# Reading a nanobody interface one side chain at a time

The starting design is a nanobody (VHH) of 123 residues, modelled with its three binding loops against a helix of a nucleotidyltransferase domain-containing protein from Candidatus Desantisbacteria.

Target: MKLFEEWQDRNEQGAKILKRCKAVLCDIVPNAELILYGSSARGKIDHESDIDILVLVNTLVDWNLTDTIRNAIYDISLEENVVISTIIREKSLWMSPDYCLLPLYQNINREGVMVK

Starting nanobody: QVQLQESGGGLVQAGGSLRLSCTASGRTDDLYGMGWFRQAPGKEREFVATVNLYTDRTDYADSVKGRFTISRDNAKNTVYLQMNSLKPEDTAVYYCAASDDARPIREVYDLYWGQGTQVTVSS

Predicted starting complex, target first:
């Protein structure tokens, strides 16, 4: 994965948006991990393209948790005038052998930016 | 590098009020939380209050709930502690603290600290 500090230097406003997401996520699940991936991780965030994020949590991902996280991120997306696409997974499942062969897993592992 | 400057301490009679201020400077964009701790003579430093700088969620030590209120002015990177119904037991040096970690401030060991401001409550 790429260093957040280096990505942040080229993407100051984007970094503020992602840190806002991280702060809200940690209020919901204190040890939540937030990873930027996709085209935004390779370049810079603009209002014309989706911000693709992966949320990893150490607890069961059920309907209530998913709804809580998605509503909180949606509110941020409206206030910041951006589109945020959110995948939410249990960290143990994401790190399992079944996931490590997926192209998305490999792309995120190579190009992802862990939000600090 | 974050620098914290407290103000507003002093001497007050029991039952009185004080308002503390803390202003952060430096790399304040890295901060997720700010708050207050206090240390009475011969005691360990203890948590008082905190506010999340993105969500405005607050938390308080049980000993101050209902009497103390933390608030902030985001435009000025400043947090305030309004201390009402003060008791002699509230006498301590009050320290501003800041965290660049998104976890709750009580769970973070590496905090930025101010120099402290003395609060003395006389009976």
């Amino acid at each position: 994965m790429k260093l957040f500090e280096e990505w942040q230097d080229r993407n100051e406003q984007g970094a503020k948006i992602l840190k806002r997401c991280k702060a809200v996520l940690c209020d919901i699940v204190p040890n939540a991990e937030l990873i930027l991936y996709g085209s935004s991780a390779r370049g810079k965030i603009d209002h014309e393209s989706d911000i693709d994020i992966l949320v990893l949590v150490n607890t069961l991902v059920d309907w209530n948790l998913t709804d809580t996280i998605r509503n909180a991120i949606y509110d941020i997306s409206l206030e910041e005038n951006v589109v945020i696409s959110t995948i939410i997974r249990e960290k143990s499942l994401w790190m399992s052998p079944d996931y490590c062969l997926l192209p998305l897993y490999q792309n995120i592992n190579r190009e992802g930016v862990m939000v600090k | 590098q974050v620098q914290l400057q407290e103000s507003g301490g002093g001497l007050v009679q029991a039952g009185g009020s004080l308002r503390l201020s803390c202003t952060a400077s430096g790399r304040t964009d890295d901060l997720y939380g700010m708050g207050w701790f206090r240390q009475a003579p011969g005691k360990e430093r203890e948590f008082v209050a905190t506010v999340n700088l993105y969500t405005d969620r607050t938390d308080y030590a049980d000993s101050v709930k209902g009497r103390f209120t933390i608030s902030r002015d985001n435009a000025k990177n400043t947090v305030y502690l309004q201390m009402n119904s003060l008791k002699p037991e509230d006498t301590a040096v009050y320290y501003c603290a800041a965290s660049d970690d998104a976890r709750p401030i009580r769970e973070v060991y590496d905090l930025y600290w101010g120099q402290g401001t003395q609060v003395t409550v006389s009976s």

All structures and effects on binding described here are computed, not measured. Numbering is sequential along each chain and follows no antibody scheme.

In CDR1, Asp30 forms a salt bridge with target Lys19, while Tyr32 lies against target Lys19, Lys22, Ala23 and Lys116. In CDR2, Tyr54 rests on the helix, and Asn52, Thr55 and Arg57 gather around target Asp27. In CDR3, Ala102 meets target Lys22 and Cys26. Each trial alters the running best and is compared with it.

## The tyrosines along the helix

Trial 1 combines D29E and Y32D in CDR1, and the modelled interface deteriorates sharply. Asp29 only grazes target Lys16 and Lys19, whereas Tyr32 adds to its packing a hydrogen bond with the backbone of target Lys116. The variant cannot be placed reliably. Losing the ring is a plausible cause, but the two substitutions are not separated.

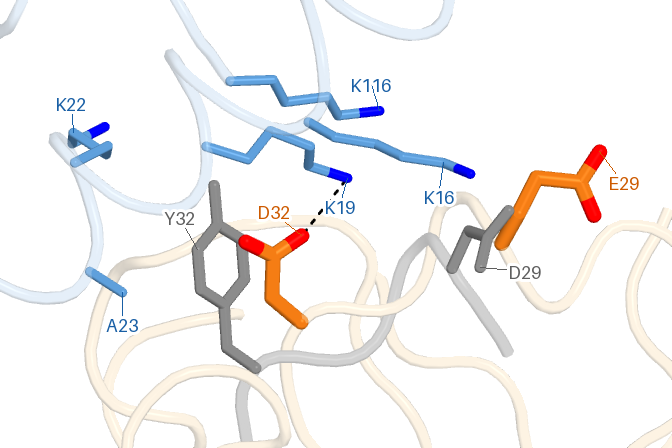
Y32D and D29E near target Lys16, Lys19, Lys22, Ala23 and Lys116, with old side chains gray, new ones orange and target residues blue. The close-ups each come from a single predicted structure, whose polar contacts are dashed; the discussion ignores those that don't recur across predictions.

Trial 2, Y54N in CDR2, is predicted to weaken binding greatly. Tyr54 covers target Lys19, Arg20 and Ala23, and with asparagine no dependable pose emerges. Lysine and arginine have long hydrocarbon stems that a broad ring can lie across, which a small amide probably cannot match.

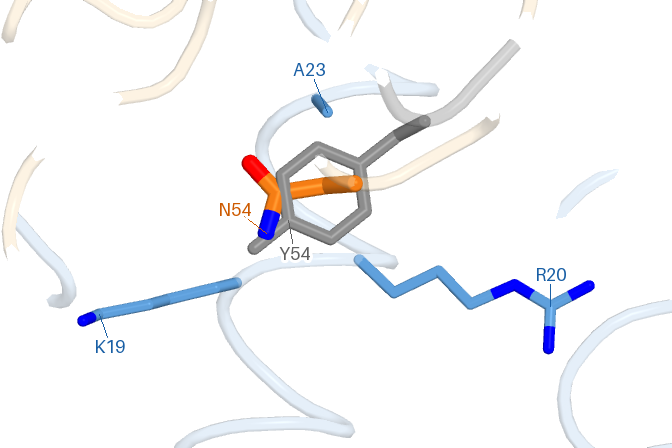
Y54N beside target Lys19, Arg20 and Ala23.

With Y32K, trial 3 comes out far behind in the prediction. The substitution replaces a ring nestled among target lysines with another positive charge. Repulsion may compound the loss of the tyrosine, though the new pose is too uncertain to tell.

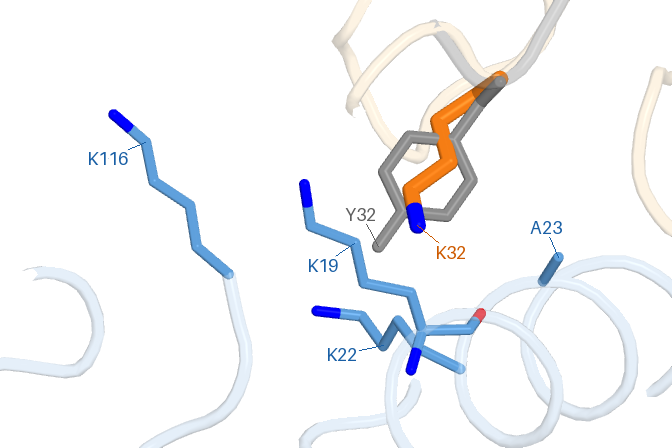
Y32K laid onto the earlier design's pose, near target Lys19, Lys22, Ala23 and Lys116.

## CDR2 and the helix around target Asp27

Trial 4 makes N52F, which is computed to be unfavorable. Asn52 hydrogen-bonds to target Asp27, something a phenylalanine side chain cannot do. The ring may also be too bulky here, but the variant has no trustworthy pose in which to check.

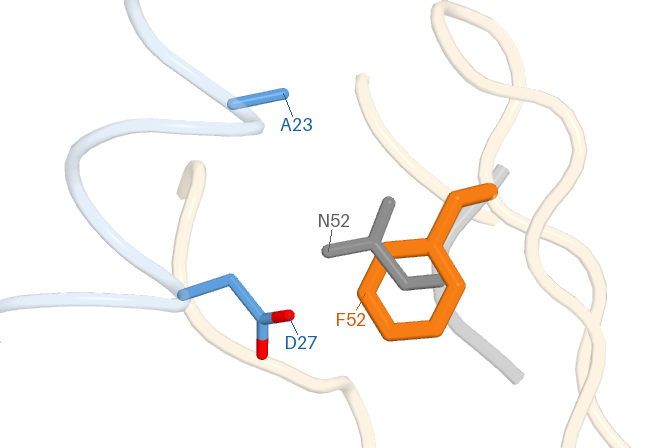
N52F beside target Ala23 and Asp27.

Y54I, in trial 5, is predicted to be very harmful. Isoleucine replaces the ring over target Lys19, Arg20 and Ala23, and the nanobody's placement becomes uncertain. Hydrophobicity alone seems insufficient without tyrosine's reach or flat face.

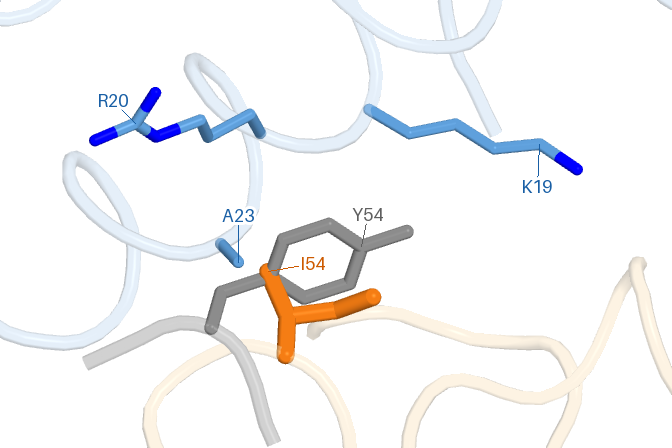
Y54I beside target Lys19, Arg20 and Ala23.

Trial 6 makes T55I, and the modelled interface improves greatly. Thr55 touches target Val24 and Asp27 and hydrogen-bonds to the latter. Isoleucine gives up that bond but extends the packing to target Ala23. Nearby, binder Asn52 loses its bond to Asp27, and binder Arg57 trades a bond to that residue's backbone for a salt bridge. Fuller coverage of a nonpolar patch and the new charge pair may both contribute. T55I is carried forward.

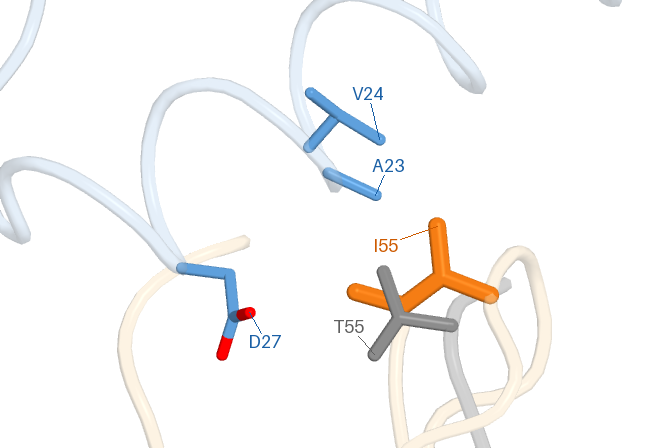
T55I beside target Ala23, Val24 and Asp27.

In trial 7, Y54E is computed to be strongly unfavorable. Glutamate might seem a natural partner for target Lys19 and Arg20, yet it yields no reliable pose. Opposite charge apparently does not replace the ring's packing on these residues.

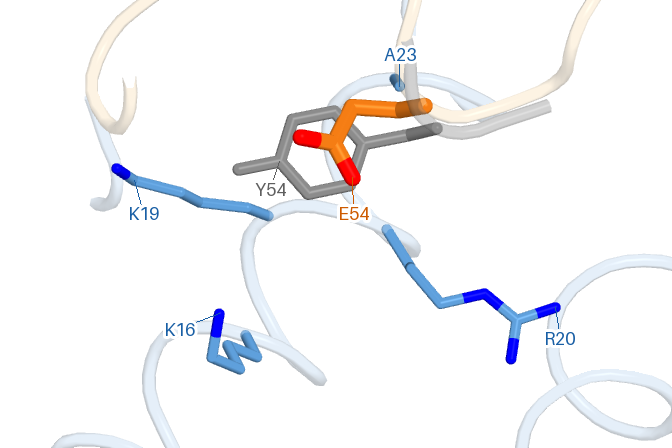
Y54E near target Lys16, Lys19, Arg20 and Ala23.

## The target's Pro30 loop and the adjoining helix

Trial 8, R103Y in CDR3, falls far behind in the prediction. Arg103 leans on target Pro30, while tyrosine instead meets target Cys26 and Asn31 and hydrogen-bonds to the backbone of target Ala32. These reasonable-looking contacts do not explain the decline.

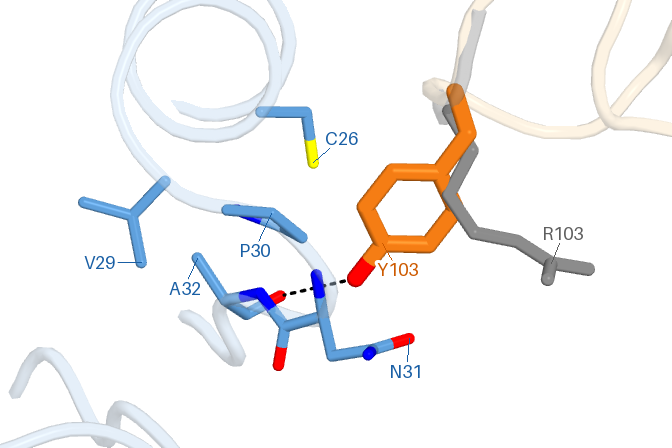
R103Y near target Cys26, Pro30, Asn31 and Ala32.

Trial 9 makes Y32F in CDR1, and predicted binding weakens severely. Phenylalanine keeps the ring and lacks only the hydroxyl, yet the complex is no longer modelled with confidence. This suggests that the hydrogen bond to the backbone of target Lys116 helps anchor the nanobody.

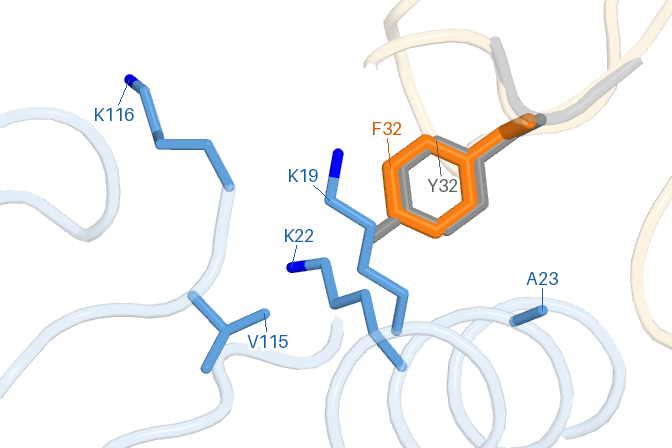
Y32F near target Lys19, Lys22, Ala23, Val115 and Lys116.

Trial 10 pairs I55T with R103D, and together they are predicted to be harmful. Threonine regains its hydrogen bond to target Asp27 but packs only against target Val24. Asp103 leaves target Pro30 for target Asn31, bonding to its backbone. Undoing the substitution from trial 6 could account for the setback, so the effect of aspartate remains unknown.

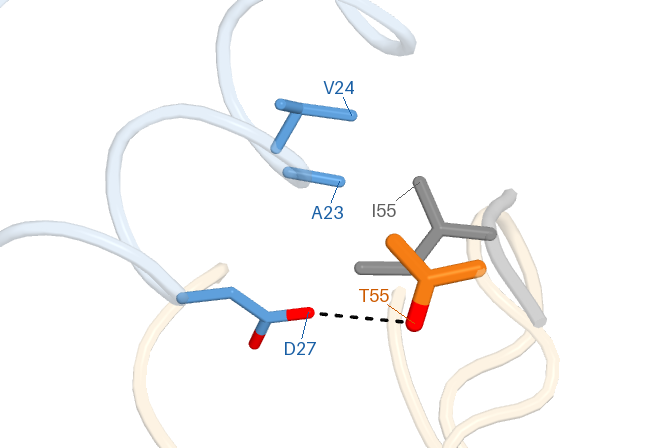
I55T beside target Ala23, Val24 and Asp27.

Trial 11 pairs R103N with E107M, both in CDR3, and comes out ahead in the prediction. Asn103 gives up arginine's contact with target Pro30 and settles against target Asn31, hydrogen-bonding to both its backbone and side chain. Met107 lies against Pro30, which Glu107 only brushed. An amide partnering an amide and a nonpolar chain covering proline both make chemical sense, though neither can be credited alone. Both join the running best.

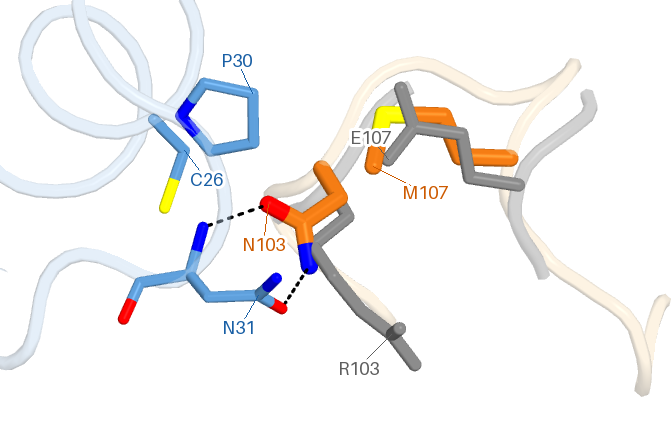
R103N and E107M near target Cys26, Pro30 and Asn31.

## The helix face around target Ala23

I55V, in trial 12, is predicted to weaken binding. Valine, one carbon smaller, keeps contact with target Val24 but loses target Ala23 and Asp27. Since the similarly sized threonine also trails isoleucine, this position seems to reward nonpolar reach.

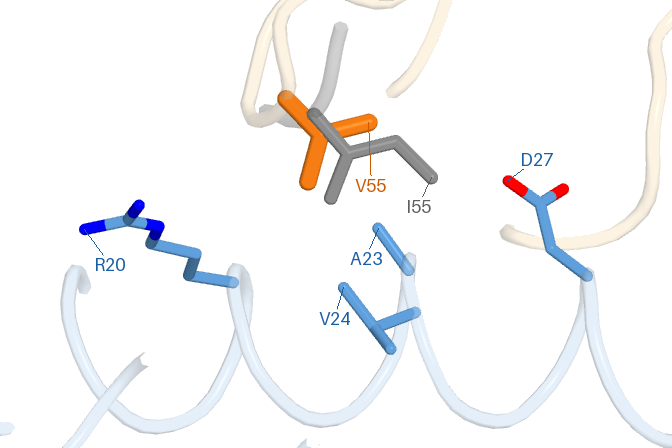
I55V near target Arg20, Ala23, Val24 and Asp27.

The substitution in trial 13, Y32L, is computed to be highly unfavorable. Leucine offers neither a flat ring for the target lysines nor a hydroxyl for the Lys116 backbone, and no convincing pose results. Along with the other replacements here, this points to a need for tyrosine itself.

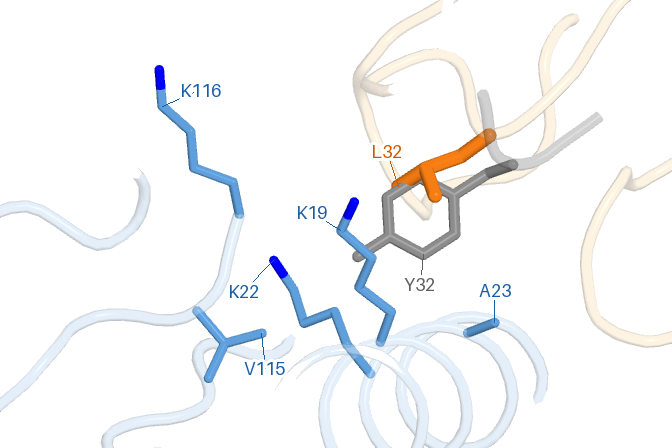
Y32L near target Lys19, Lys22, Ala23, Val115 and Lys116.

Trial 14 introduces N52Y, and the modelled interface deteriorates markedly. In the running best, Asn52 only skims target Ala23, and tyrosine finds no lasting target contact. So small a change in contacts leaves the result unexplained, although both aromatic residues tried here may crowd CDR2.

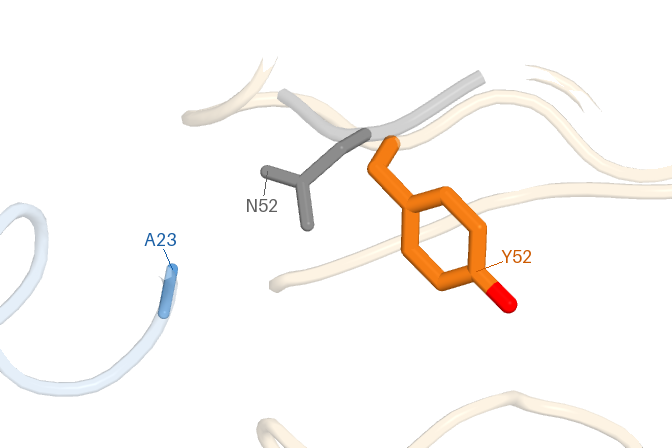
N52Y beside target Ala23.

In trial 15, A102I in CDR3 is predicted to do substantial harm. Alanine's methyl group sits against target Lys22 and Cys26, and with isoleucine the nanobody has no dependable placement. The space probably cannot take a larger, branched side chain.

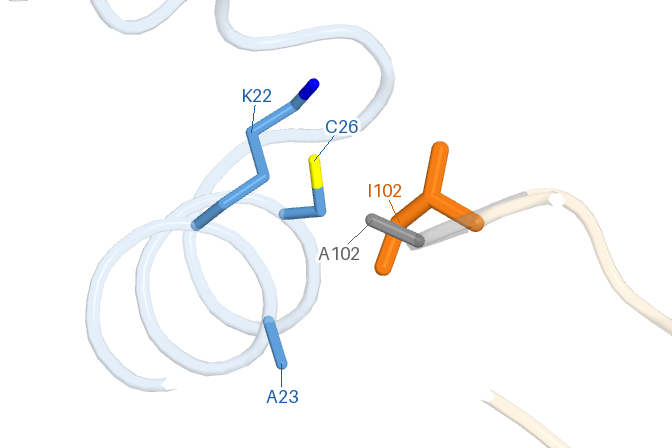
A102I beside target Lys22, Ala23 and Cys26.

## The edges of the interface in CDR1 and CDR3

Trial 16, G33S, is predicted to be helpful. Neither glycine nor serine keeps a consistent contact with the target, so contacts offer no explanation. Serine is less flexible and might steady CDR1 beside binder Tyr32. The substitution enters the running best.

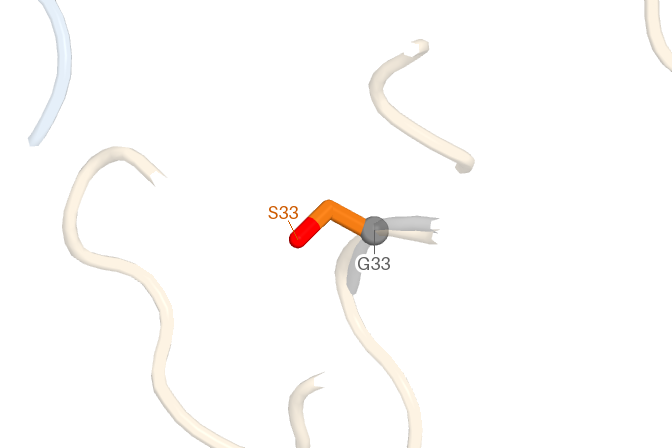
G33S, with no target residue close enough to be drawn.

With N103G in trial 17, predicted binding weakens greatly. Glycine loses the packing and hydrogen bonds with target Asn31. Binder Met107 also loses its packing on target Pro30, as does binder Arg57 on target Asp27. Asn103 may therefore help seat other parts of the interface, or glycine may loosen CDR3. Asparagine stays.

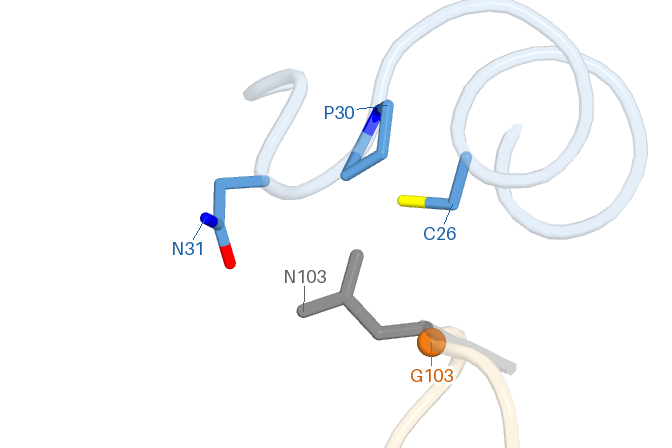
N103G near target Cys26, Pro30 and Asn31.

## The interface as a whole

The overall best is the design from trial 16. It carries G33S, T55I, R103N and E107M, has a confidently modelled interface, and comes out far ahead of the start in the prediction.

Final nanobody: QVQLQESGGGLVQAGGSLRLSCTASGRTDDLYSMGWFRQAPGKEREFVATVNLYIDRTDYADSVKGRFTISRDNAKNTVYLQMNSLKPEDTAVYYCAASDDANPIRMVYDLYWGQGTQVTVSS

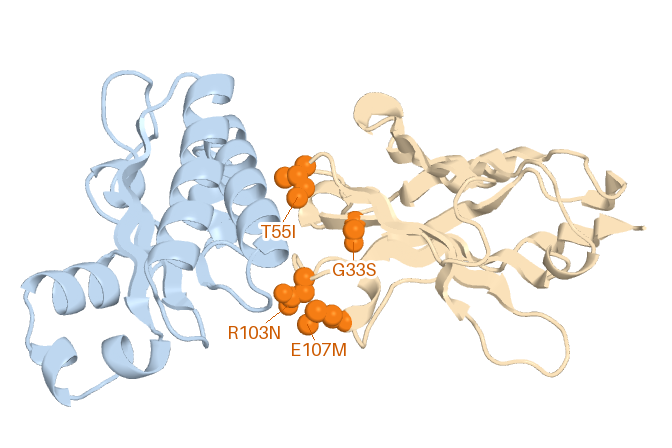
The whole final complex, with the target pale blue, the binder pale orange and side chains that differ from the start as orange spheres.

Against this target, the predictions favor two binder tyrosines on the basic stretch of the helix: Tyr32 among the lysines, bonded to the backbone of target Lys116, and Tyr54 across target Lys19 and Arg20. Further along, they favor the nonpolar reach of Ile55 over target Ala23 and Val24, with Arg57 pairing with target Asp27. In CDR3, the preferred combination is a small Ala102, a hydrogen-bonding Asn103 at target Asn31 and a nonpolar Met107 on target Pro30. Serine is preferred to glycine at binder position 33, apparently for indirect reasons.

The predictions argue against replacing either tyrosine, even with a similar or charge-complementary residue. They also disfavor shortening Ile55, enlarging Ala102 to isoleucine, placing an aromatic ring at binder position 52, and putting tyrosine or glycine at binder position 103.